Scientist: The target is a barstar family protein from Deinococcus: MNLSALTETGPTCVHFASVQEVAAFLEHPCDLAVFHLRGAELGSEAQVFSRVARAMGFPAWFEHHRDALGDGLRDLAWHPAHGYLLIVWDAEEASARALEVLRHSWECSAPSWHVPSDHDEFGPLHPTPFHLVLVGQESRVFSDPAGEG

The starting antibody Fv, with heavy (HC) and light (LC) chains each numbered sequentially, is: VH: EVQLQESGPSLVKPSQTLSLTCSVTGDAKKIKFWSWIRKFPGNKLEYMGYILAEGITKYHPSLKSRISITRDTSKNQHYLQLSSVTTEDTATYYCANFGTTYWGEGTLVTVSA VL: DIVLTQSPATLSVTPGDSVSLSCRASQSVGSNLHWYQQKSHESPRLLIKYASTLESGIPSRFSGSGSGTDFTLSINSVETEDFGMYFCQQDNNFPYTFGGGTKLEIK

Modelled complex:
């Protein structure tokens, strides 16, 4: 896994990494706003909403549903940064459904950060990295619940 | 250069809480993530746990009910608390960075009545 | 928990000898196996990271090999400063674990 890509815009795909790889990356100064989630606290869709909102400092008016999560992830006006990194530690402890909700919401949101539109009244003026990293043991394979509607 | 130094009591009575501080001096910005390791009599090493961020901790399962690792980034300090100690907790305690490339000098803690 | 078994427990050698220390994991750790030296009254010192990468400042007479479950630390032409304990450590799966150690001593 080449984690140097986390400081650049790129394809919308989830990164899988070991604790050691991510910790080494984070020990160097970077301009990314880094947000931390624990896999054990992502046991349900409701927990995805509450834990992401808490970790990323979503405003009190945030409603706990998928559309609002997507809107929040495309906005982040309350946390301006040169780039964003969302880390799920111990991702193998999360429910597959919870990870799918998070992954899908991030996948729908990240492209507008990586390739901004001149026509939007919101969003970044410049390409801005926004990445999702799932951290786990190197010997484990995470199941991707792709194909669910 | 980075220097790590453990501090705390060298003698603790059974059933008490062992509390240790790790202080980082020198180029402290090189060390963001922390771990605690202990060495028992007989040269047995145990990785006790780590902290990467507030609430992002992992503890050895045998210690999970008794251990707490916390940090104060404004002081460049990290802390170990181990509650309900017994004589089996007698060991030399080391703080280290997460990658265990930098180690403190170690502090012997004896648990006895 | 992944158990790391080091052998031999004690290795007695004369300075100038070349030696190999073994570490066997109870299940695969890939290349996430590291070697430490600890002399009396000192903290552990990282020698080899990721099975075979020499840590900066470590003499080139030290080398490591292996992957998966079988790992070897080699010391070409042992020097008097090399006597002490050697530990392997895995960080592939939590809890991270150490081997029981090999004592390298003068014959």
């Amino acid at each position: 896994m080449n984690l140097s890509a986390l400081t650049e815009t790129g394809p919308t795909c989830v990164h899988f990494a070991s604790v050691q790889e991510v910790a080494a990356f984070l020990e160097h100064p970077c301009d990314l706003a880094v947000f931390h989630l624990r896999g054990a606290e992502l046991g349900s869709e409701a927990q995805v909403f509450s834990r992401v909102a808490r970790a990323m400092g979503f405003p009190a008016w945030f409603e706990h549903h998928r559309d609002a999560l997507g809107d929040g992830l495309r906005d982040l006006a309350w946390h301006p940064a040169h780039g964003y990194l969302l880390i799920v530690w111990d991702a193998e402890e999360a429910s597959a459904r919870a990870l799918e909700v998070l992954r899908h919401s991030w996948e729908c949101s990240a492209p507008s950060w990586h390739v901004p539109s001149d026509h939007d009244e919101f969003g970044p003026l410049h390409p801005t990295p926004f990445h999702l990293v799932l951290v786990g043991q190197e010997s484990r394979v995470f199941s991707d619940p792709a194909g669910e509607g | 250069e980075v220097q790590l130094q453990e501090s705390g009591p060298s003698l603790v009575k059974p059933s008490q809480t062992l509390s240790l501080t790790c202080s980082v001096t020198g180029d402290a910005k090189k060390i963001k993530f922390w771990s605690w390791i202990r060495k028992f009599p007989g040269n047995k090493l145990e990785y006790m746990g780590y902290i990467l961020a507030e609430g992002i901790t992992k503890y050895h399962p045998s210690l999970k009910s008794r251990i707490s690792i916390t940090r104060d980034t404004s002081k460049n300090q990290h802390y170990l608390q181990l509650s309900s100690v017994t004589t089996e907790d007698t060991a030399t305690y080391y703080c280290a960075n997460f990658g265990t490339t930098y180690w403190g000098e170690g502090t012997l803690v004896t648990v006895s009545a | 928990d992944i158990v790391l078994t080091q052998s031999p427990a004690t290795l007695s050698v004369t300075p100038g000898d070349s030696v190999s220390l073994s570490c066997r994991a109870s299940q695969s750790v890939g290349s996430n196996l590291h070697w430490y030296q600890q002399k009396s009254h000192e903290s552990p010192r990282l020698l080899i990271k990721y099975a075979s990468t020499l840590e900066s400042g470590i003499p080139s007479r030290f080398s490591g090999s292996g992957s998966g479950t079988d790992f070897t630390l080699s010391i070409n032409s042992v020097e008097t400063e090399d006597f002490g304990m050697y530990f392997c450590q895995q960080d592939n799966n939590f809890p991270y674990t150490f081997g029981g150690g090999t004592k390298l001593e003068i014959k």

Colleague: None of these binders has been made or assayed; all structures and binding effects are predictions.

Scientist: What do HC I56F in CDR-H2 and LC F94V and Y96S in CDR-L3 do?

Colleague: The starting design has no reliable placement, so the old residues have no assignable contacts. The variant is predicted to diminish binding, and its placement is also uncertain.

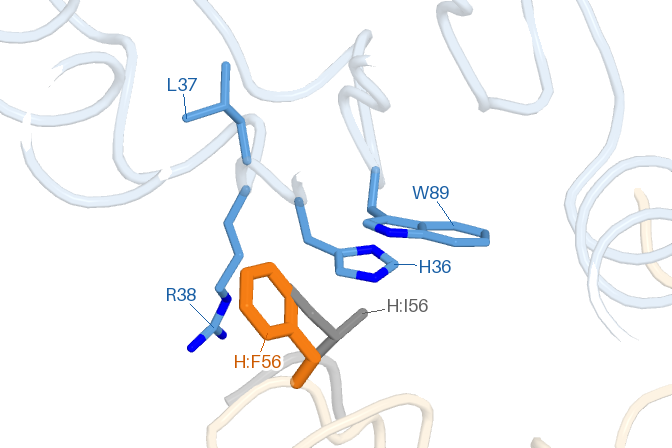
HC I56F with target H36, R38 and W89 (old side chain gray, new orange, target blue). Each close-up shows one of several predicted models, with close polar atoms joined by dashes; the text goes by what most predictions agree on, which may be fewer bonds.

Scientist: And HC F33W in CDR-H1, with LC D91Q and F94T?

Colleague: Again there are no known contacts to start from. These are predicted to diminish binding too, with no dependable structure to explain why.

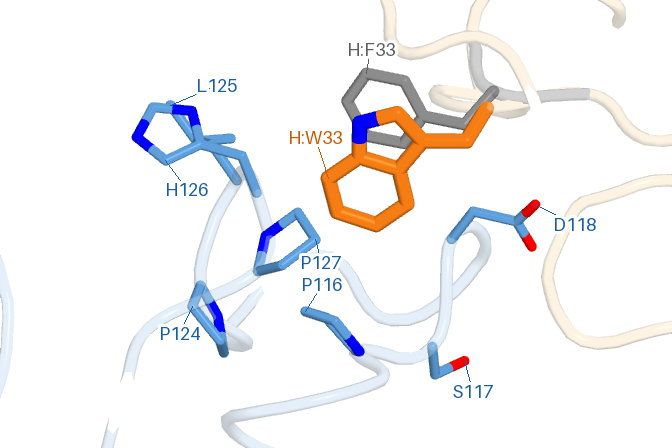
HC F33W with target P116, H126 and P127, the old binder overlaid on the new pose.

Scientist: Suppose HC L52F and LC N93Y add aromatic rings?

Colleague: Neither old residue has an established partner. The pair is predicted to diminish binding, and the docking stays unresolved.

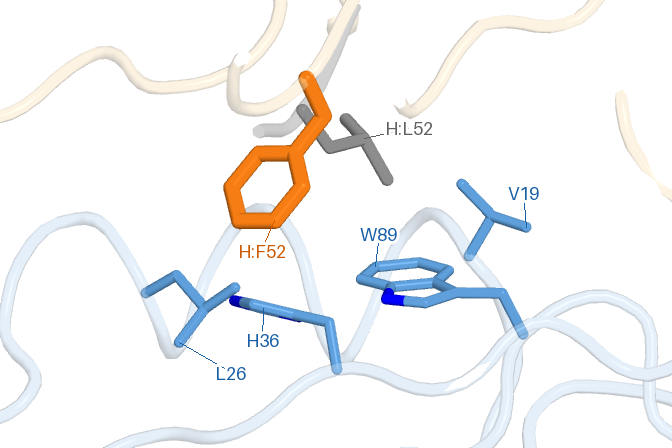
HC L52F with target V19, L26, H36 and W89.

Scientist: What about HC I56V, HC F98Y in CDR-H3, and LC D91I?

Colleague: From the same uncertain start, the prediction is diminished binding. No trustworthy contacts emerge, so we keep the starting design.

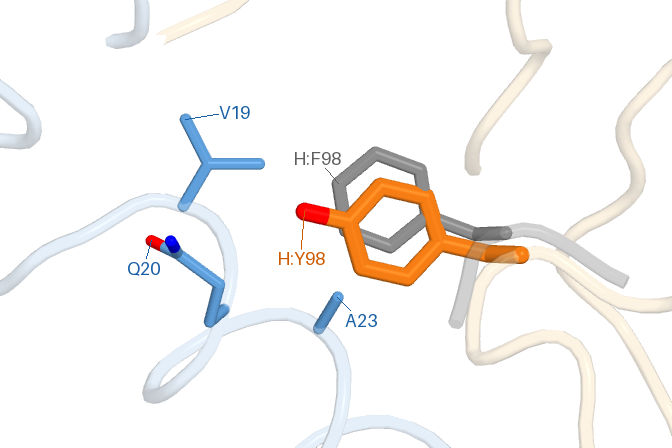
HC F98Y with target V19, Q20 and A23.

Scientist: How do HC K32I and LC F94I fare?

Colleague: Neither the lysine nor the phenylalanine has defined contacts. The pair is predicted to boost binding and becomes the working design. A credible pose appears, with HC I32 against target L26 and E27 in a helix, and LC I94 against target Q137 in a loop. Isoleucine plausibly suits the nonpolar L26 better than lysine, though either substitution could be responsible.

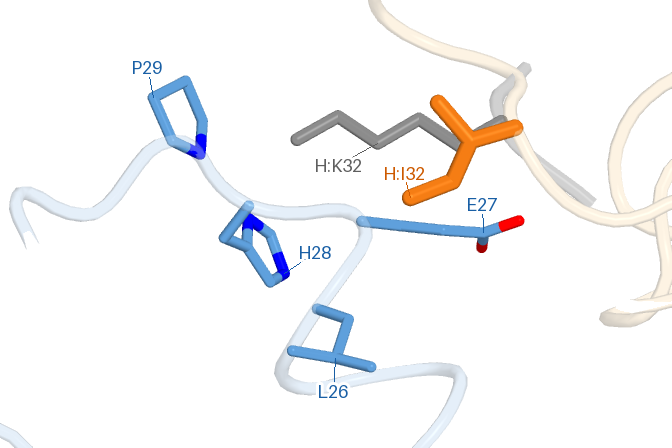
HC K32I with target L26, E27, H28 and P29.

Scientist: Next come HC Y50H, HC N97R and LC Y50H. What do they replace?

Colleague: Light contacts: HC Y50 grazes target V19 and Q137, HC N97 target E27, and LC Y50 target Q20. The variant is predicted to diminish binding sharply, and the pose becomes unreliable. Arginine might seem a natural partner for E27, but it may not fit, or the tyrosines may support the loops.

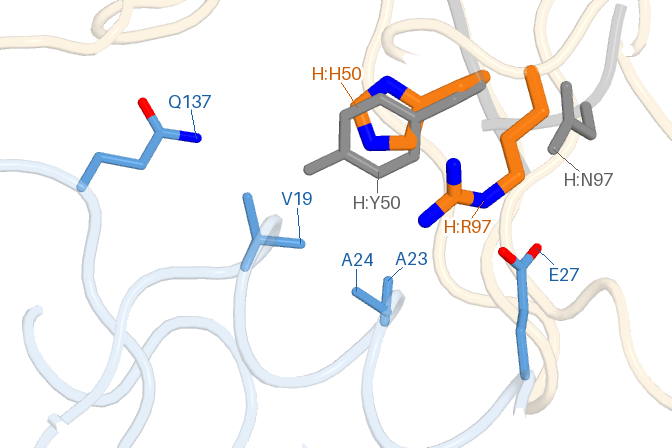
HC N97R and Y50H with target V19, E27 and Q137, the variant overlaid on the earlier pose.

Scientist: What of HC A53P and G99L with LC N92D?

Colleague: HC A53 rests on target H36, HC G99 has no lasting contact, and LC N92 brushes target Q137. Together they are predicted to boost binding, giving a new working design. HC L99 lies along the target helix at Q20, A23, A24 and E27, HC P53 reaches target W89 as well as H36, and LC D92 skims target E138 through R140.

The pose shifts, adding hydrogen bonds from HC N97 to target E27 and from LC D91 to target S139, while HC K58 loses its salt bridge to target E93. Leucine probably covers the small alanines as glycine cannot, but the credit is shared.

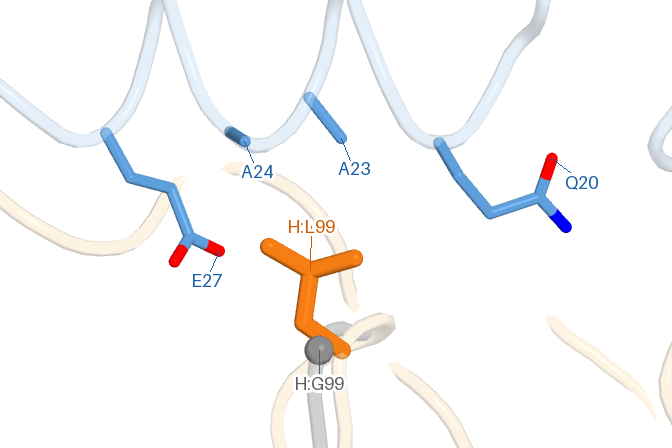
HC G99L with target Q20, A23, A24 and E27.

Scientist: Then what if HC P53A and L99E replace those residues facing target W89 and the helix?

Colleague: That is predicted to diminish binding. HC A53 touches only target H36, while HC E99 packs only against target A24 and sits near the negative E27. Lost nonpolar contact and charge repulsion are both likely costs.

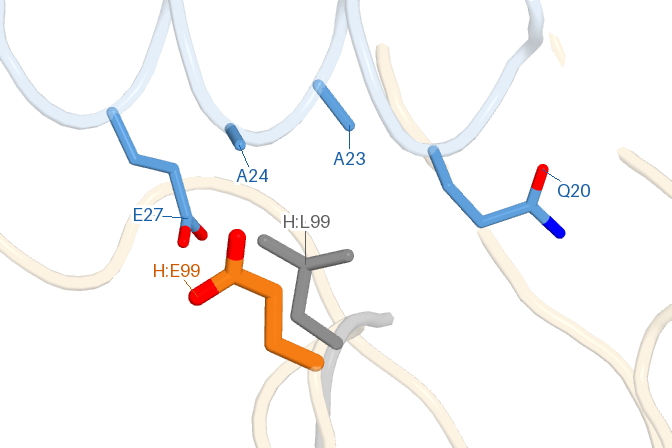
HC L99E with target Q20, A23, A24 and E27.

Scientist: How about HC K30T and F33L in CDR-H1?

Colleague: HC K30 just reaches target E27, and HC F33 lies against target A23, L26 and W89. This variant is predicted to boost binding and is carried forward as the working design. HC T30 hydrogen-bonds to the backbone of target E27 and packs against E27 and P29. HC L33 keeps A23 and W89, and LC I94 gains a backbone hydrogen bond to target E138. The smaller side chains may let the loop settle closer.

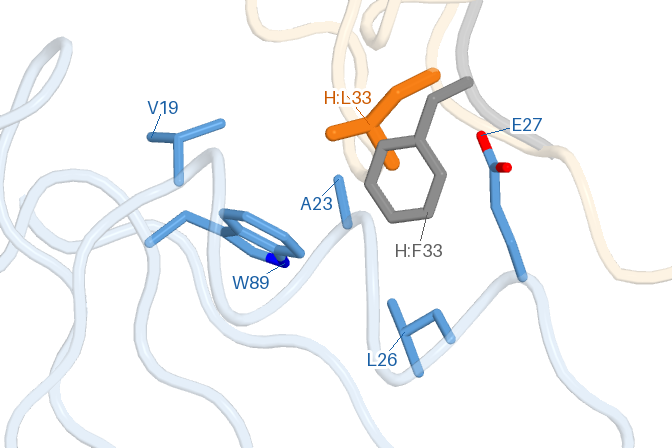
HC F33L with target A23, L26 and W89.

Scientist: And HC I31N with LC Y96F?

Colleague: HC I31 leans on target E27, while LC Y96 grazes target Q20, E138 and S139. Predicted binding is essentially unchanged, so the working design stays. HC N31 and LC F96 only brush target E27 and Q20, respectively, suggesting that neither the isoleucine's packing nor the tyrosine's hydroxyl is essential.

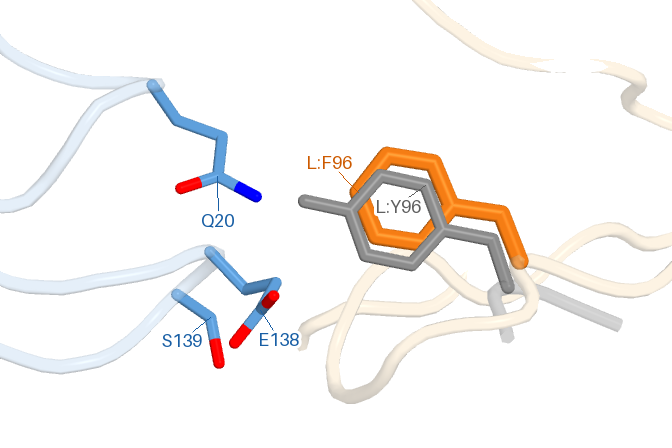
LC Y96F with target Q20, E138 and S139.

Scientist: What if those positions take HC I31L and LC Y96D, alongside LC D91Q?

Colleague: LC D91 packs against target Q20 and hydrogen-bonds with Q20 and S139. The combination is predicted to diminish binding greatly. HC L31 still meets target E27, but LC Q91 retains only a backbone bond to Q20, and LC I94 lets go of target E138. Disrupted polar contacts are a likely cause, and LC D96 may also sit poorly near that acidic loop.

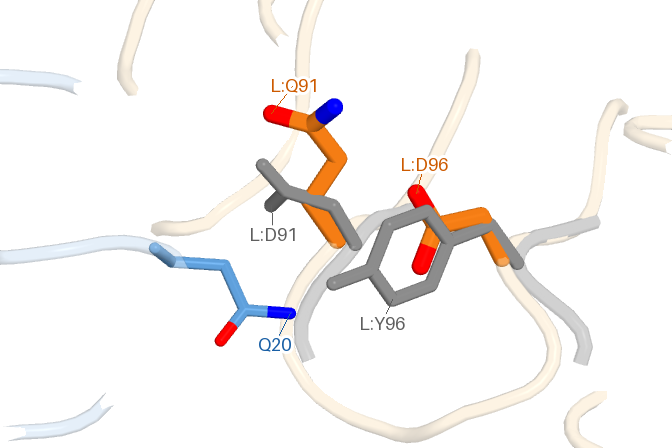
LC D91Q and Y96D with target Q20, the old binder overlaid on the new pose.

Scientist: Where do HC L52F and F98I lead?

Colleague: HC L52 sits against target W89, and HC F98 covers target V19, Q20 and A23. A steep drop in binding is predicted, with no reliable pose left. Both positions stay hydrophobic, so shape probably matters: a ring may crowd W89, or isoleucine may cover the helix poorly.

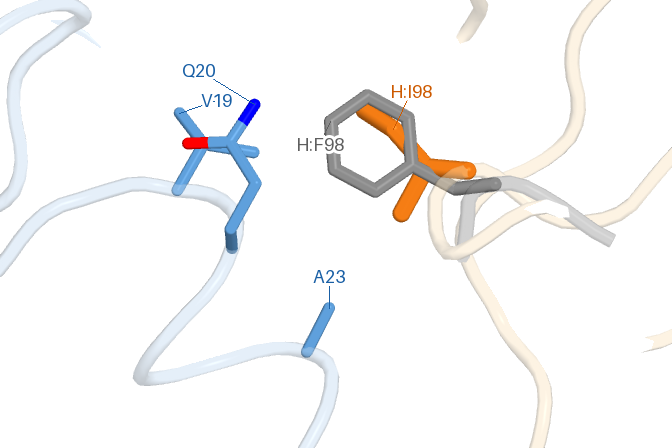
HC F98I with target V19, Q20 and A23.

Scientist: Take HC L52Q and LC Y96G, replacing that leucine on target W89 and the tyrosine near target Q20.

Colleague: They are predicted to diminish binding. HC Q52 only skims target V19, W89 and D90, LC G96 makes no lasting contact, and LC D91 loses hydrogen bonds. A polar amide probably suits the tryptophan less well, and glycine may leave CDR-L3 unsupported.

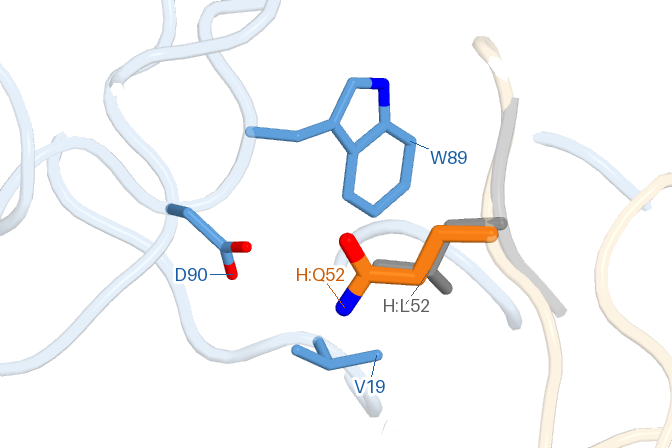
HC L52Q with target V19, W89 and D90.

Scientist: What happens with HC L33Y, HC P53T and LC I94S?

Colleague: HC L33 and P53 both press on target W89, and LC I94 on target E138. Here the predictions show greatly diminished binding and no convincing placement. Each substitution adds a hydroxyl at a packed site, which may be costly, though their effects cannot be separated.

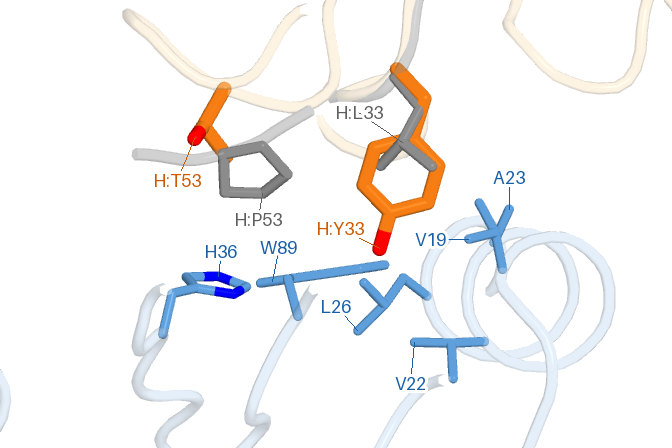
HC L33Y and P53T with target A23, H36 and W89, the variant overlaid on the earlier pose.

Scientist: And HC I31M with LC D91W, changing the neighbours of target E27 and Q20?

Colleague: Binding is predicted to diminish. HC M31 still packs against E27. LC W91 keeps its packing on Q20 and the backbone bond to target S139, but its hydrogen bonds to Q20 vanish, again suggesting that aspartate fits this polar spot better.

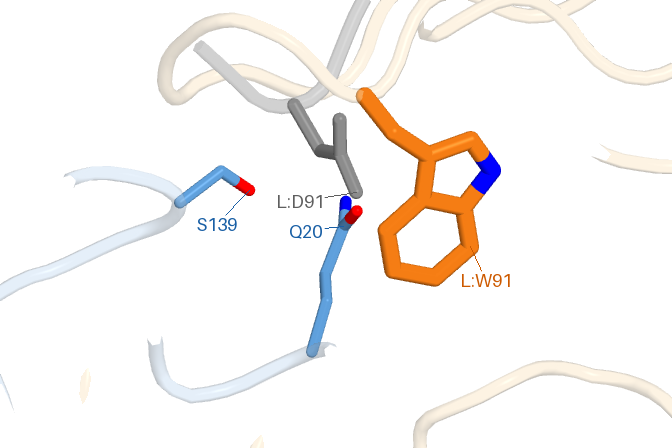
LC D91W with target Q20 and S139.

Scientist: What about HC G55S and K58R in CDR-H2?

Colleague: HC G55 brushes target R38, and HC K58 now forms a salt bridge with target D90. The variant is predicted to leave binding about level, so it is not adopted. Serine still grazes R38 and arginine preserves the bridge, so either positive residue seems to serve.

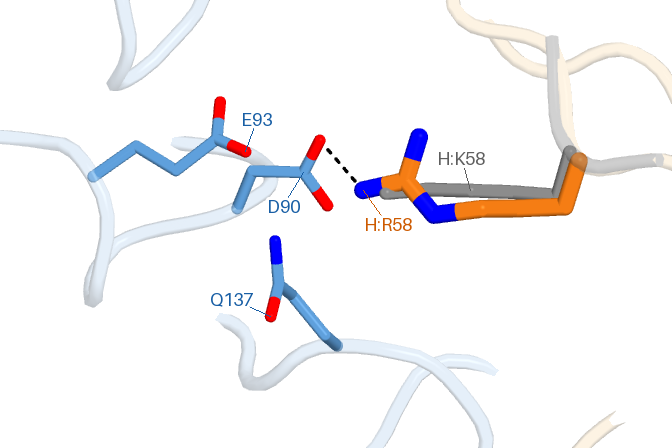
HC K58R with target D90, E93 and Q137.

Scientist: How do HC T30K, HC P53V and LC Y96F compare?

Colleague: HC T30 bonds to the backbone of target E27, HC P53 contacts target H36 and W89, and LC Y96 lightly touches target Q20. The set is predicted to diminish binding. HC K30 loses that bond and target P29, while HC V53 and L33 both lose W89. LC F96 loses contact too, but it was tolerated earlier, making the HC substitutions the likelier cause.

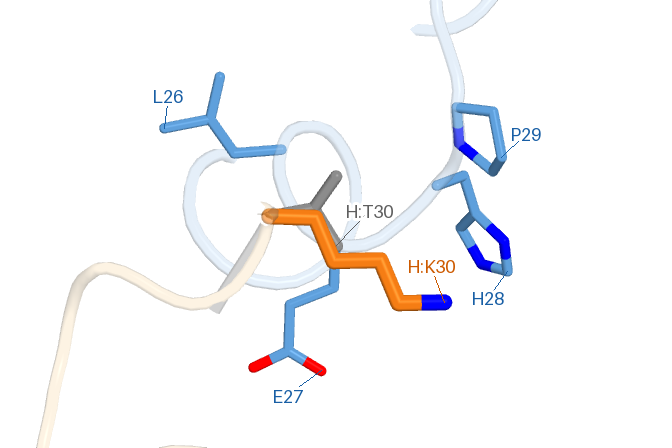
HC T30K with target L26, E27, H28 and P29.

Scientist: Which design is best overall?

Colleague: The working design, with HC K30T, K32I, F33L, A53P and G99L plus LC N92D and F94I. It is predicted to bind far better than the start, with moderate confidence in its interface: VH: EVQLQESGPSLVKPSQTLSLTCSVTGDAKTIILWSWIRKFPGNKLEYMGYILPEGITKYHPSLKSRISITRDTSKNQHYLQLSSVTTEDTATYYCANFLTTYWGEGTLVTVSA VL: DIVLTQSPATLSVTPGDSVSLSCRASQSVGSNLHWYQQKSHESPRLLIKYASTLESGIPSRFSGSGSGTDFTLSINSVETEDFGMYFCQQDDNIPYTFGGGTKLEIK

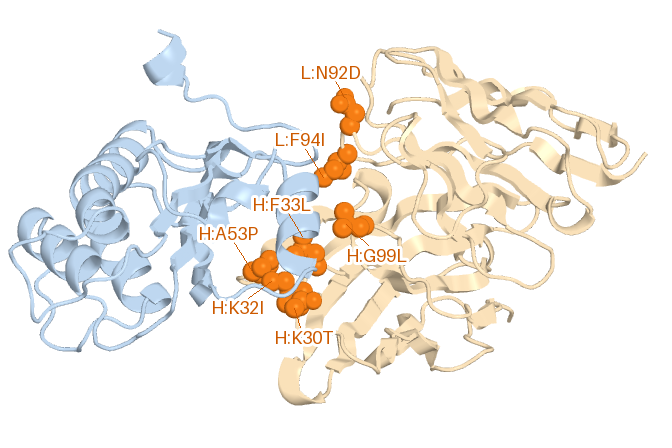
The final complex, with the target pale blue, the binder pale orange and substituted side chains as orange spheres.

Scientist: So what does this target want?

Colleague: The predictions favor well-fitted nonpolar side chains on two patches: HC I32, L33, F98 and L99 along the target helix from V19 to E27, and HC L33, L52, P53 and I56 around target W89. They favor short polar residues at HC 30 and 97 for target E27, aspartate at LC 91 for target Q20 and S139, isoleucine at LC 94 against target E138, and a positive HC 58 for target D90.

They disfavor negative charge at HC 99, larger or polar replacements around W89, and bulkier residues at LC 91. Since substitutions always came in groups, these individual preferences remain inferences.